The binder covers a long, mostly helical face of a phasin domain-containing protein from Chlorogloeopsis. This surface mixes small and hydrophobic side chains with tyrosines, histidines and charged groups. The binder, a 94-residue minibinder, lays its first two helices along it.

Target sequence: MHKISNQSIQQSIQHSLLAQKHGDLVFTCGKSLQKHENQTIQEYGSFIEEYSQIIQQYAQESLMYSQLLIYAQNSTMIYSKAVEAHAKAAKAYGMAMRMYKQVVEMIIKGV

Starting binder sequence: EEEEEISLEEARELAEFLLSLLKEIYFIVKLTKEVYKTADPEVKEILDRVLGIIAETLKIVVAKPIKVIIKALKSGKTITPKEVFDAVKELLDE

Predicted complex (target, then binder):
């Protein structure tokens, strides 16, 4: 009964693309940290890079479901799957950010 | 000296990450609210998982780590996790 508006579909696509940019940013941060001489910081950089891959995977899934809505505008199932994939990408981004915060704390202390 | 400059810039990046993440969370909640009332039980189950994921994400990011550090640097006060969560919630409403 509820029809998903073109505006909501466009917003879902735009936010999926933003999630991809978050994945790119996290990837760059992870790669930069892997160049650090401290092995513990290198390991955090590796974990952060792994989260960037998870972010990218879910962001691409969200984008795919969001684009499918163009053909299935009345499918709240597809819409909910797009939103769920986006939420999983956001969680992975939050976890990467928490690890990055731990690295910042190590650098400030001079470890 | 380069390590200190990197640390300051990384602190600014953490603040930008947090803001961007909160905007994403706001959007996800907005999308969920648009369909939740009229969704079939199967769709509501998915949306309930979405809300659970959001709650977990807020615990990860609000439970002290980034806003508290930035605010403590500026104010010199101890700030509780509840105060951080309330401030983040207010930002999400804007």
């Amino acid at each position: 009964m509820h029809k998903i508006s073109n505006q909501s579909i466009q917003q879902s696509i735009q936010h999926s693309l933003l999630a991809q940019k978050h994945g790119d940013l996290v990837f760059t941060c992870g790669k930069s940290l892997q160049k650090h001489e401290n092995q513990t910081i290198q390991e955090y950089g590796s974990f952060i890079e792994e989260y960037s891959q998870i972010i990218q995977q879910y962001a691409q899934e969200s984008l795919m479901y969001s684009q499918l809505l163009i053909y299935a505008q009345n499918s709240t199932m597809i819409y909910s799957k797009a939103v769920e994939a986006h939420a999983k990408a956001a969680k992975a981004y939050g976890m990467a950010m928490r690890m990055y915060k731990q690295v910042v704390e190590m650098i400030i202390k001079g470890v | 000296e380069e390590e200190e400059e990197i640390s300051l810039e990384e602190a600014r990046e953490l603040a930008e990450f947090l803001l961007s993440l909160l905007k994403e969370i706001y959007f996800i909640v907005k999308l969920t609210k648009e369909v939740y009332k009229t969704a079939d039980p199967e769709v509501k189950e998915i949306l309930d998982r979405v809300l659970g994921i959001i709650a977990e994400t807020l615990k990860i990011v609000v439970a002290k780590p980034i806003k508290v550090i930035i605010k403590a640097l500026k104010s010199g006060k101890t700030i509780t996790p509840k105060e951080v969560f309330d401030a983040v919630k207010e930002l999400l409403d804007e």

All structures and binding effects described here are computed, not measured. Each variant is compared with the parent sequence, the best design up to that point. Substitutions are always in the binder.

## Variant 1: Ser20 to Asn

Ser20, in the binder's first helix, hydrogen bonds to target His22. The model says Ser20 to Asn strengthens the interface. Asn20 rests against target His22 and Tyr93 and hydrogen bonds to the tyrosine, so its longer amide probably bridges the two rings better than a short hydroxyl. This variant becomes the parent sequence.

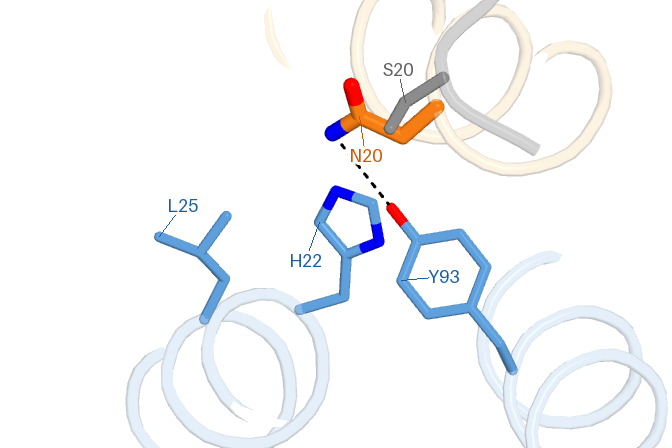
Ser20 to Asn near target His22, Leu25 and Tyr93, with the old side chain gray, the new one orange and target residues blue. These views use one predicted model apiece and draw its polar contacts as dashes; the text follows the consensus of the predictions, so the two can differ.

## Variant 2: Asn20 to Thr

Asn20 contacts target His22 and Tyr93. After Asn20 to Thr, the binder is predicted to bind more loosely. Thr20 touches both rings but does not hydrogen bond to Tyr93, and the backbone of binder Phe17 also loses its bond to that tyrosine. Like serine, threonine may be too short to serve it. Asn20 stays.

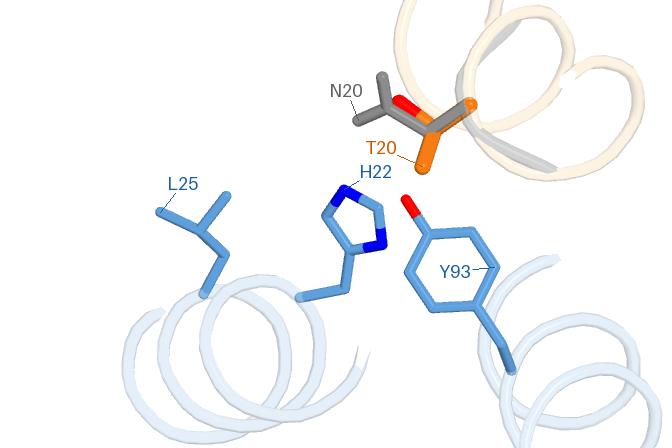
Asn20 to Thr beside target His22, Leu25 and Tyr93.

## Variant 3: Leu21 to Met, Thr38 to Ser, Ile54 to Ser

Leu21 lies against target Ala90 and Tyr93, Thr38 has no stable partner, and Ile54 grazes target Ala87. With all three substitutions installed, the binder is expected to be far inferior. Met21 adds target Gly94 to its contacts, Ser38 reaches target His2, and Ser54 leaves the interface. The backbone bond from binder Phe17 to target Tyr93 disappears. Stripping a hydrophobic side chain from position 54 may also loosen the binder's own packing, but no single cause can be assigned.

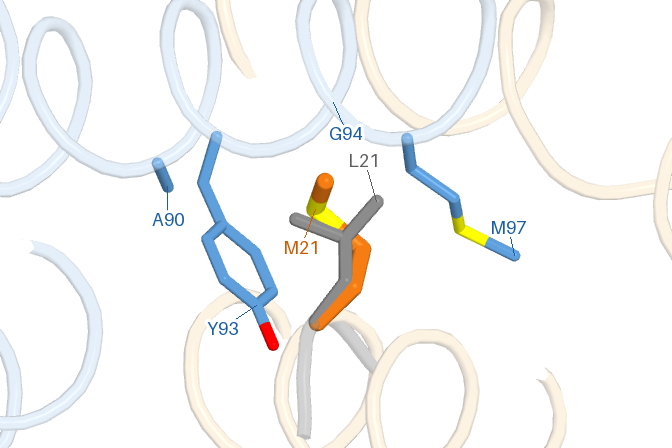
Leu21 to Met among target Ala90, Tyr93, Gly94 and Met97.

## Variant 4: Leu21 to Lys

Here Leu21, the partner of target Ala90 and Tyr93, changes alone. Against the parent sequence, Leu21 to Lys is predicted to leave a much poorer binder. No reliable bound arrangement emerges. The likely cost is placing a charge on a largely nonpolar patch that leucine fits well.

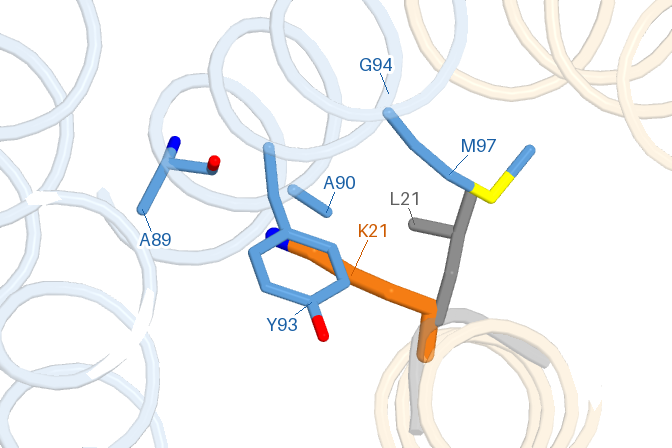
Leu21 to Lys, overlaid on the earlier pose, near target Ala90, Tyr93 and Met97.

## Variant 5: Phe17 to Asn

Phe17 spreads across target Cys29, Tyr93, Met97 and Tyr100, and its backbone hydrogen bonds to Tyr93. The model says Phe17 to Asn strengthens the interface. Asn17 gives up Cys29 and Tyr100 but keeps the other contacts and adds a side-chain hydrogen bond to Tyr93. A well-placed polar partner for the tyrosine hydroxyl appears to be worth more here than broad aromatic contact. Asn17 joins Asn20 in the parent sequence.

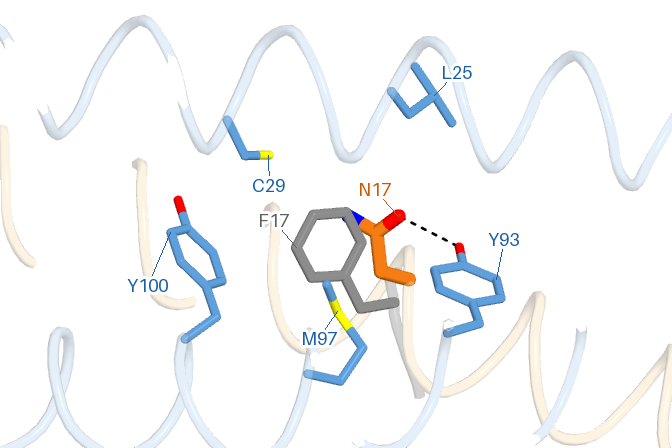
Phe17 to Asn among target Cys29, Tyr93, Met97 and Tyr100.

## Variant 6: Ser7 to Leu, Leu31 to Gln, Pro81 to Ala

Ser7 only brushes target Ile107 and Ile108, Leu31 sits on target Tyr79 and Val83, and Pro81, in the fourth helix, makes no lasting target contact. After these substitutions, the binder is predicted to bind more tightly. Leu7 settles against Ile108. Gln31 retains the leucine's contacts while hydrogen bonding to target Ser12 and Tyr79, and Ala81 remains away from the interface. Either the added hydrophobic contact or the new bonds could contribute. All three substitutions are carried forward.

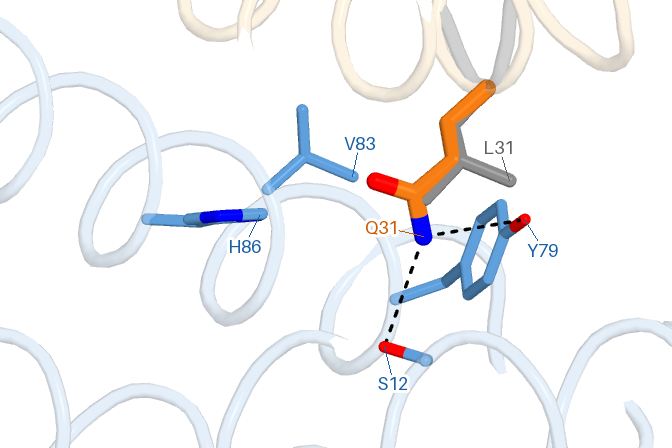
Leu31 to Gln near target Ser12, Tyr79, Val83 and His86.

## Variant 7: Ile53 to Phe

Ile53, in the second helix, meets target Ala87, Lys88 and Lys91. With Phe53 installed, the binder is expected to be inferior. The ring contacts Ala87 and Lys88 but no longer Lys91. A rigid aromatic group may fit poorly between the alanine and the lysines' hydrocarbon stems. Ile53 stays.

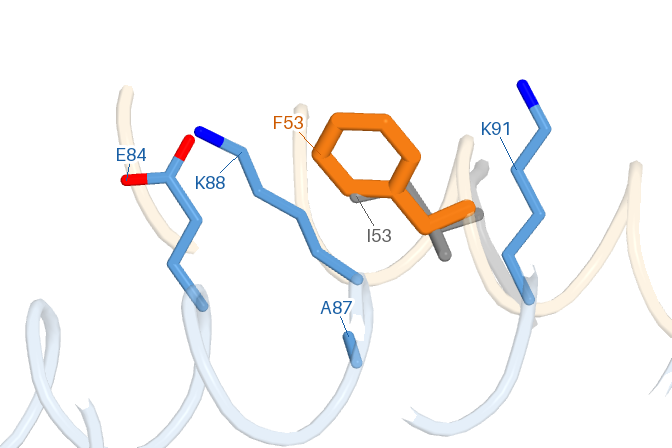
Ile53 to Phe beside target Ala87, Lys88 and Lys91.

## Variant 8: Leu18 to Ile, Glu24 to Ser, Leu47 to Met

Binder Leu18 touches target Met97, and Leu47 touches target Ser80. Glu24 hydrogen bonds to target His15 and His86 and lies against His22. Together, the substitutions are predicted to leave binding about unchanged. Ile18 loses Met97, Ser24 keeps only faint contact with His22 and His86, and Met47 extends to target Val83. Either the histidine bonds contribute little or other changes offset their loss. The parent sequence is retained.

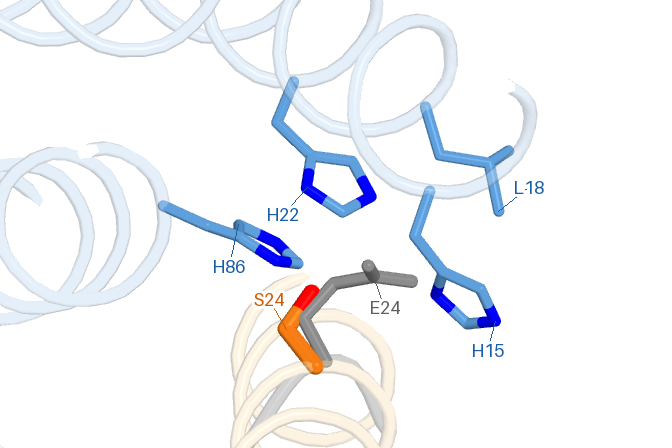
Glu24 to Ser near target His15, His22 and His86.

## Variant 9: Leu7 to Glu, Ile28 to Ala, Glu42 to Asn

Leu7 contacts target Ile108, Ile28 rests on target His86 and Ala87, and Glu42 skims target Met77. The model says this combination greatly weakens the interface. It cannot place the binder with confidence, so the new contacts are unknown. Shrinking Ile28 could leave a gap in the middle of the interface, although the other substitutions may share the blame.

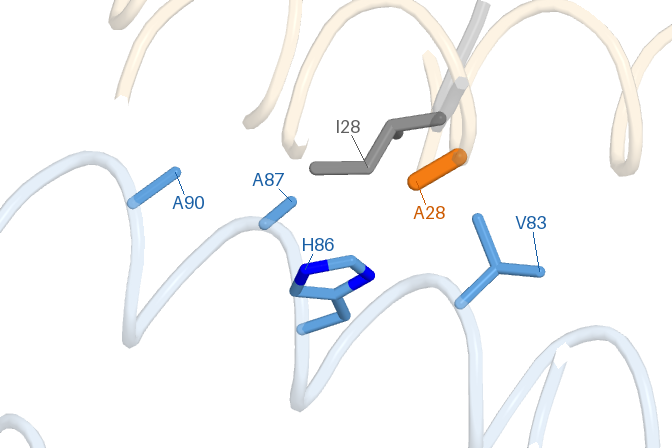
Ile28 to Ala, superimposed on the earlier pose, near target Val83, His86, Ala87 and Ala90.

## Variant 10: Val35 to Ile

Val35, late in the first helix, leans on target Tyr79. After Val35 to Ile, the binder is predicted to bind much as before. Ile35 also reaches target Ser80, while binder Gln31 loses its hydrogen bond to Tyr79. The gain and loss may cancel, and Val35 stays.

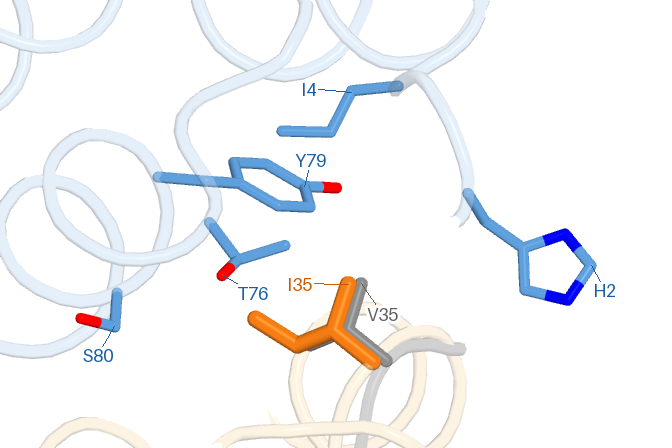
Val35 to Ile near target Thr76, Tyr79 and Ser80.

## Variant 11: Glu10 to Ala, Ile28 to Tyr, Thr57 to Asp

Glu10 contacts target Tyr100, Ile28 contacts target His86 and Ala87, and Thr57 contacts target Lys91. With these substitutions installed, the binder is expected to be far inferior. No dependable pose is found. Tyrosine may crowd the space that Ile28 fills. Both a smaller and a larger residue there now accompany large predicted losses, suggesting a size preference, though neither is tested alone.

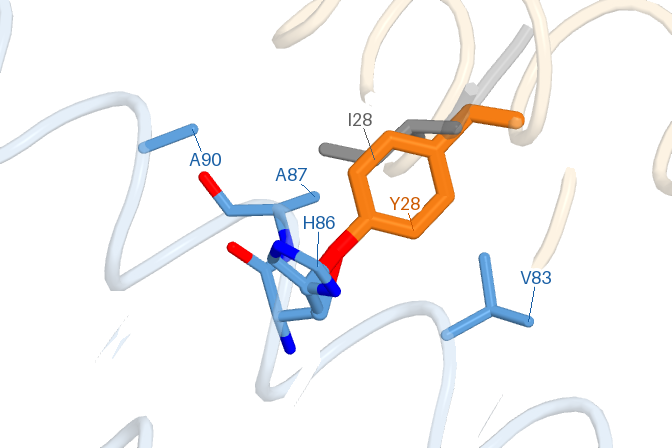
Ile28 to Tyr beside target Val83, His86, Ala87 and Ala90.

## Variant 12: Ala11 to Leu

Binder Ala11 has no consistent contact with the target. Ala11 to Leu is predicted to leave an essentially unchanged binder. Leu11 reaches target Val104, and binder Glu10 gains a hydrogen bond to target Tyr100. These additions lie near the end of the interface and may be too exposed to matter. Ala11 stays.

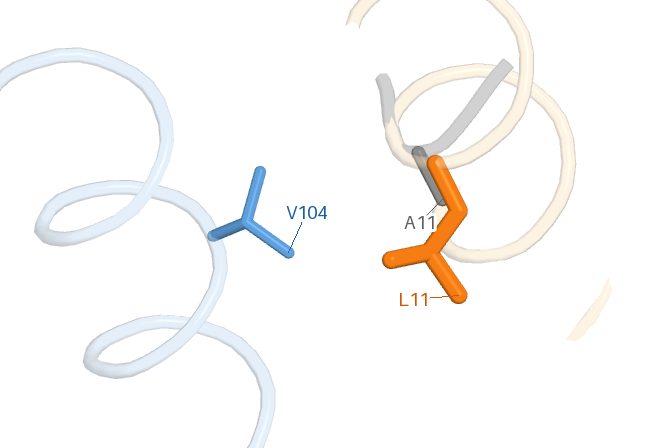
Ala11 to Leu next to target Val104.

## Variant 13: Glu10 to Ile

Glu10 lies against target Tyr100. The model says Glu10 to Ile leaves the interface about as strong. Ile10 keeps that contact and adds target Val104, while binder Glu24 trades its hydrogen bond to target His15 for one to His22. Extra hydrophobic contact at Val104 again brings no clear benefit, and Glu10 stays.

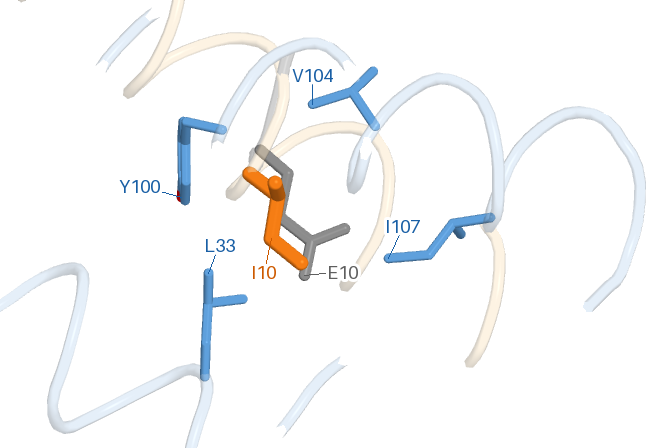
Glu10 to Ile near target Tyr100, Val104 and Ile107.

## Variant 14: Leu7 to Glu, Glu13 to Gln, Ile53 to Met

Leu7 touches target Ile108, Glu13 hydrogen bonds to target Tyr100, and Ile53 meets target Ala87, Lys88 and Lys91. After these substitutions, the binder is predicted to bind about as before, and the parent sequence stands. Glu7 loses its target contact, while Gln13 keeps the hydrogen bond and adds target Cys29.

Met53 loses Lys91 just as Phe53 does, so that loss alone probably does not explain variant 7. Methionine's flexibility may matter. The tolerance of Glu7 here also points toward Ile28 to Ala in variant 9, without isolating it.

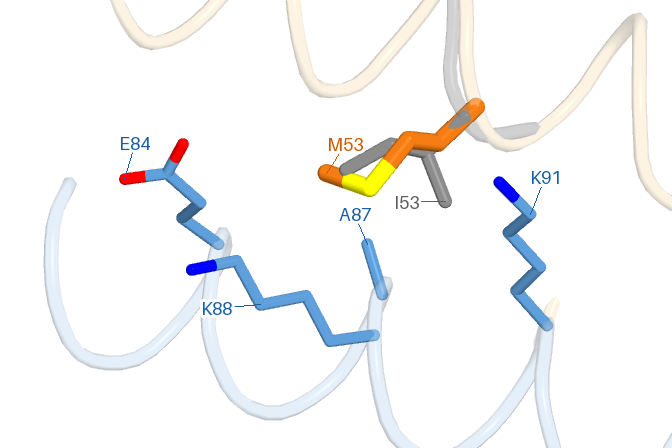
Ile53 to Met beside target Ala87, Lys88 and Lys91.

## Variant 15: Phe27 to Trp

Phe27 covers target Gln11, Ser12 and His15. With Trp27 installed, the binder is expected to be far inferior. Trp27 keeps these contacts and hydrogen bonds to Gln11. However, binder Gln31 loses its bond to target Ser12 and its contact with Val83, and binder Glu34 loses its bond to target Ser8. The larger ring seems to disturb its neighbors more than its own bond repays.

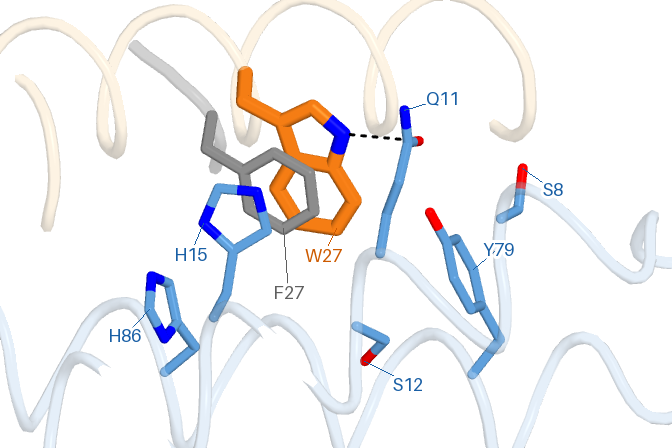
Phe27 to Trp near target Ser8, Gln11, Ser12 and His15.

## Variant 16: Ile60 to Leu

Ile60, in the second helix, lies over target Gly94, Met95 and Arg98. Ile60 to Leu is predicted to leave binding about unchanged. Leu60 touches the same residues, suggesting that this site accepts either branching pattern at the same size. Ile60 stays.

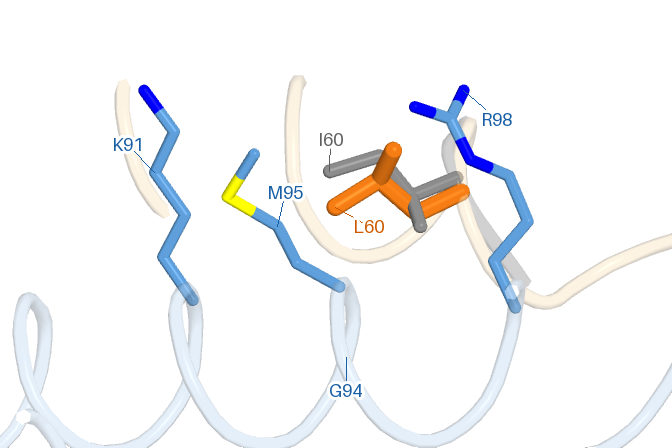
Ile60 to Leu over target Gly94, Met95 and Arg98.

## Variant 17: Ile53 to Ala

Ile53 spans target Ala87, Lys88 and Lys91. The model says Ile53 to Ala greatly weakens the interface. Ala53 only just reaches Ala87, and the binder shifts, separating its Glu13 from target Tyr100 and its Leu14 from target Lys101. Together with the phenylalanine and methionine results, this suggests that position 53 needs aliphatic bulk to seat the helix.

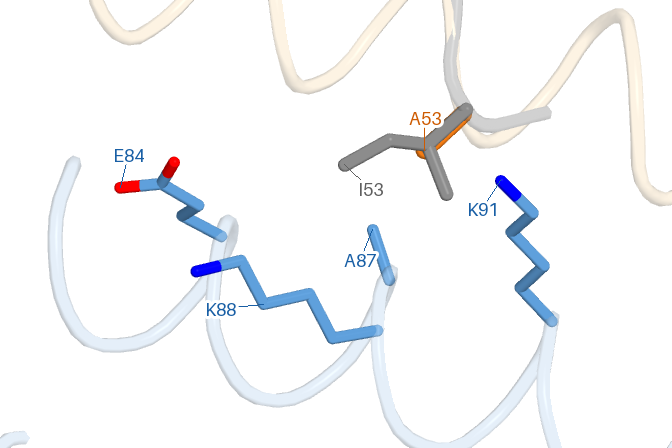
Ile53 to Ala near target Glu84, Ala87, Lys88 and Lys91.

## Variant 18: Leu14 to Tyr

Leu14 nestles among target Met97, Tyr100 and Lys101. After Leu14 to Tyr, the binder is predicted to bind much more loosely. The pose moves, and Tyr14 retains only Tyr100. Farther along, binder Gln31 loses its bond to target Tyr79. The ring is probably too large for the leucine's niche.

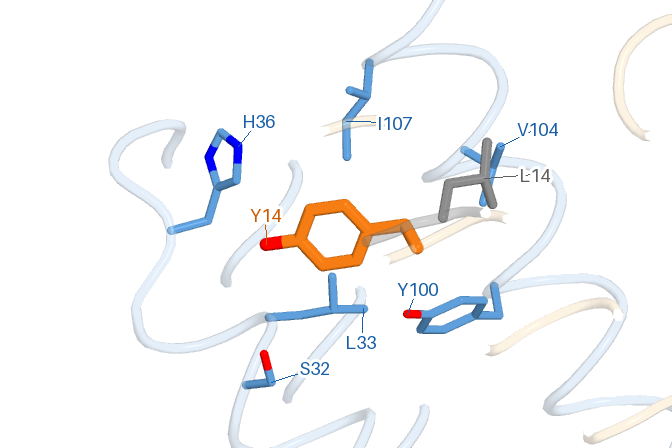
Leu14 to Tyr, with the old binder overlaid on the new pose, near target Leu33, Tyr100 and Val104.

## Variant 19: Glu13 to Ile

Glu13 both touches and hydrogen bonds to target Tyr100. With Ile13 installed, the binder is expected to be roughly equivalent. Ile13 stays against the ring but cannot form the bond, which therefore seems dispensable. The parent sequence is retained.

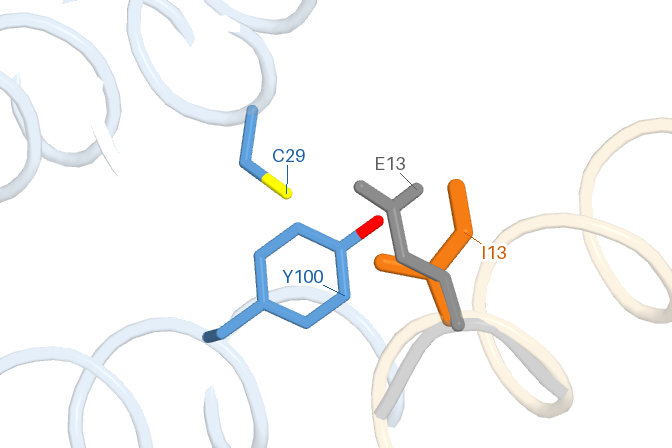
Glu13 to Ile beside target Cys29 and Tyr100.

## The resulting design

The best design is variant 6, which carries Ser7 to Leu, Phe17 to Asn, Ser20 to Asn, Leu31 to Gln and Pro81 to Ala. It is predicted to bind far better than the starting design, with a confidently modelled interface.

Final binder sequence: EEEEEILLEEARELAENLLNLLKEIYFIVKQTKEVYKTADPEVKEILDRVLGIIAETLKIVVAKPIKVIIKALKSGKTITAKEVFDAVKELLDE

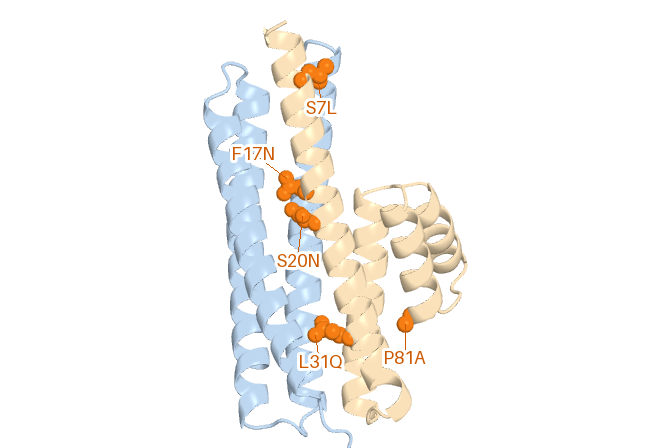
The final complex, with the target pale blue, the binder pale orange and side chains that differ from the start as orange spheres.

## What the target wants

The predictions favor asparagines at binder positions 17 and 20, both hydrogen bonding to target Tyr93. They also favor medium-sized aliphatic side chains: Leu14 among target Met97, Tyr100 and Lys101, Leu21 on target Ala90 and Tyr93, and Ile53 across target Ala87, Lys88 and Lys91. Ile28 on target His86 and Ala87 probably belongs with them, although that evidence comes from combined substitutions.

Near target Ser8, Ser12 and Tyr79, the favored arrangement is binder Phe27 beside hydrogen-bonding Gln31 and Glu34, with Gln31's own contribution unresolved. Binder Arg49 and Glu56 form salt bridges to target Glu84 and Lys91 but are untested. Binder positions 10, 11, 13, 35 and 60 accept the aliphatic replacements tried without predicted gain.

The predictions argue against a charge at binder position 21, threonine at 20, alanine or phenylalanine at 53, tyrosine at 14 and tryptophan at 27. On this surface they favor side chains that fit their site and preserve neighboring contacts over those that merely add bulk.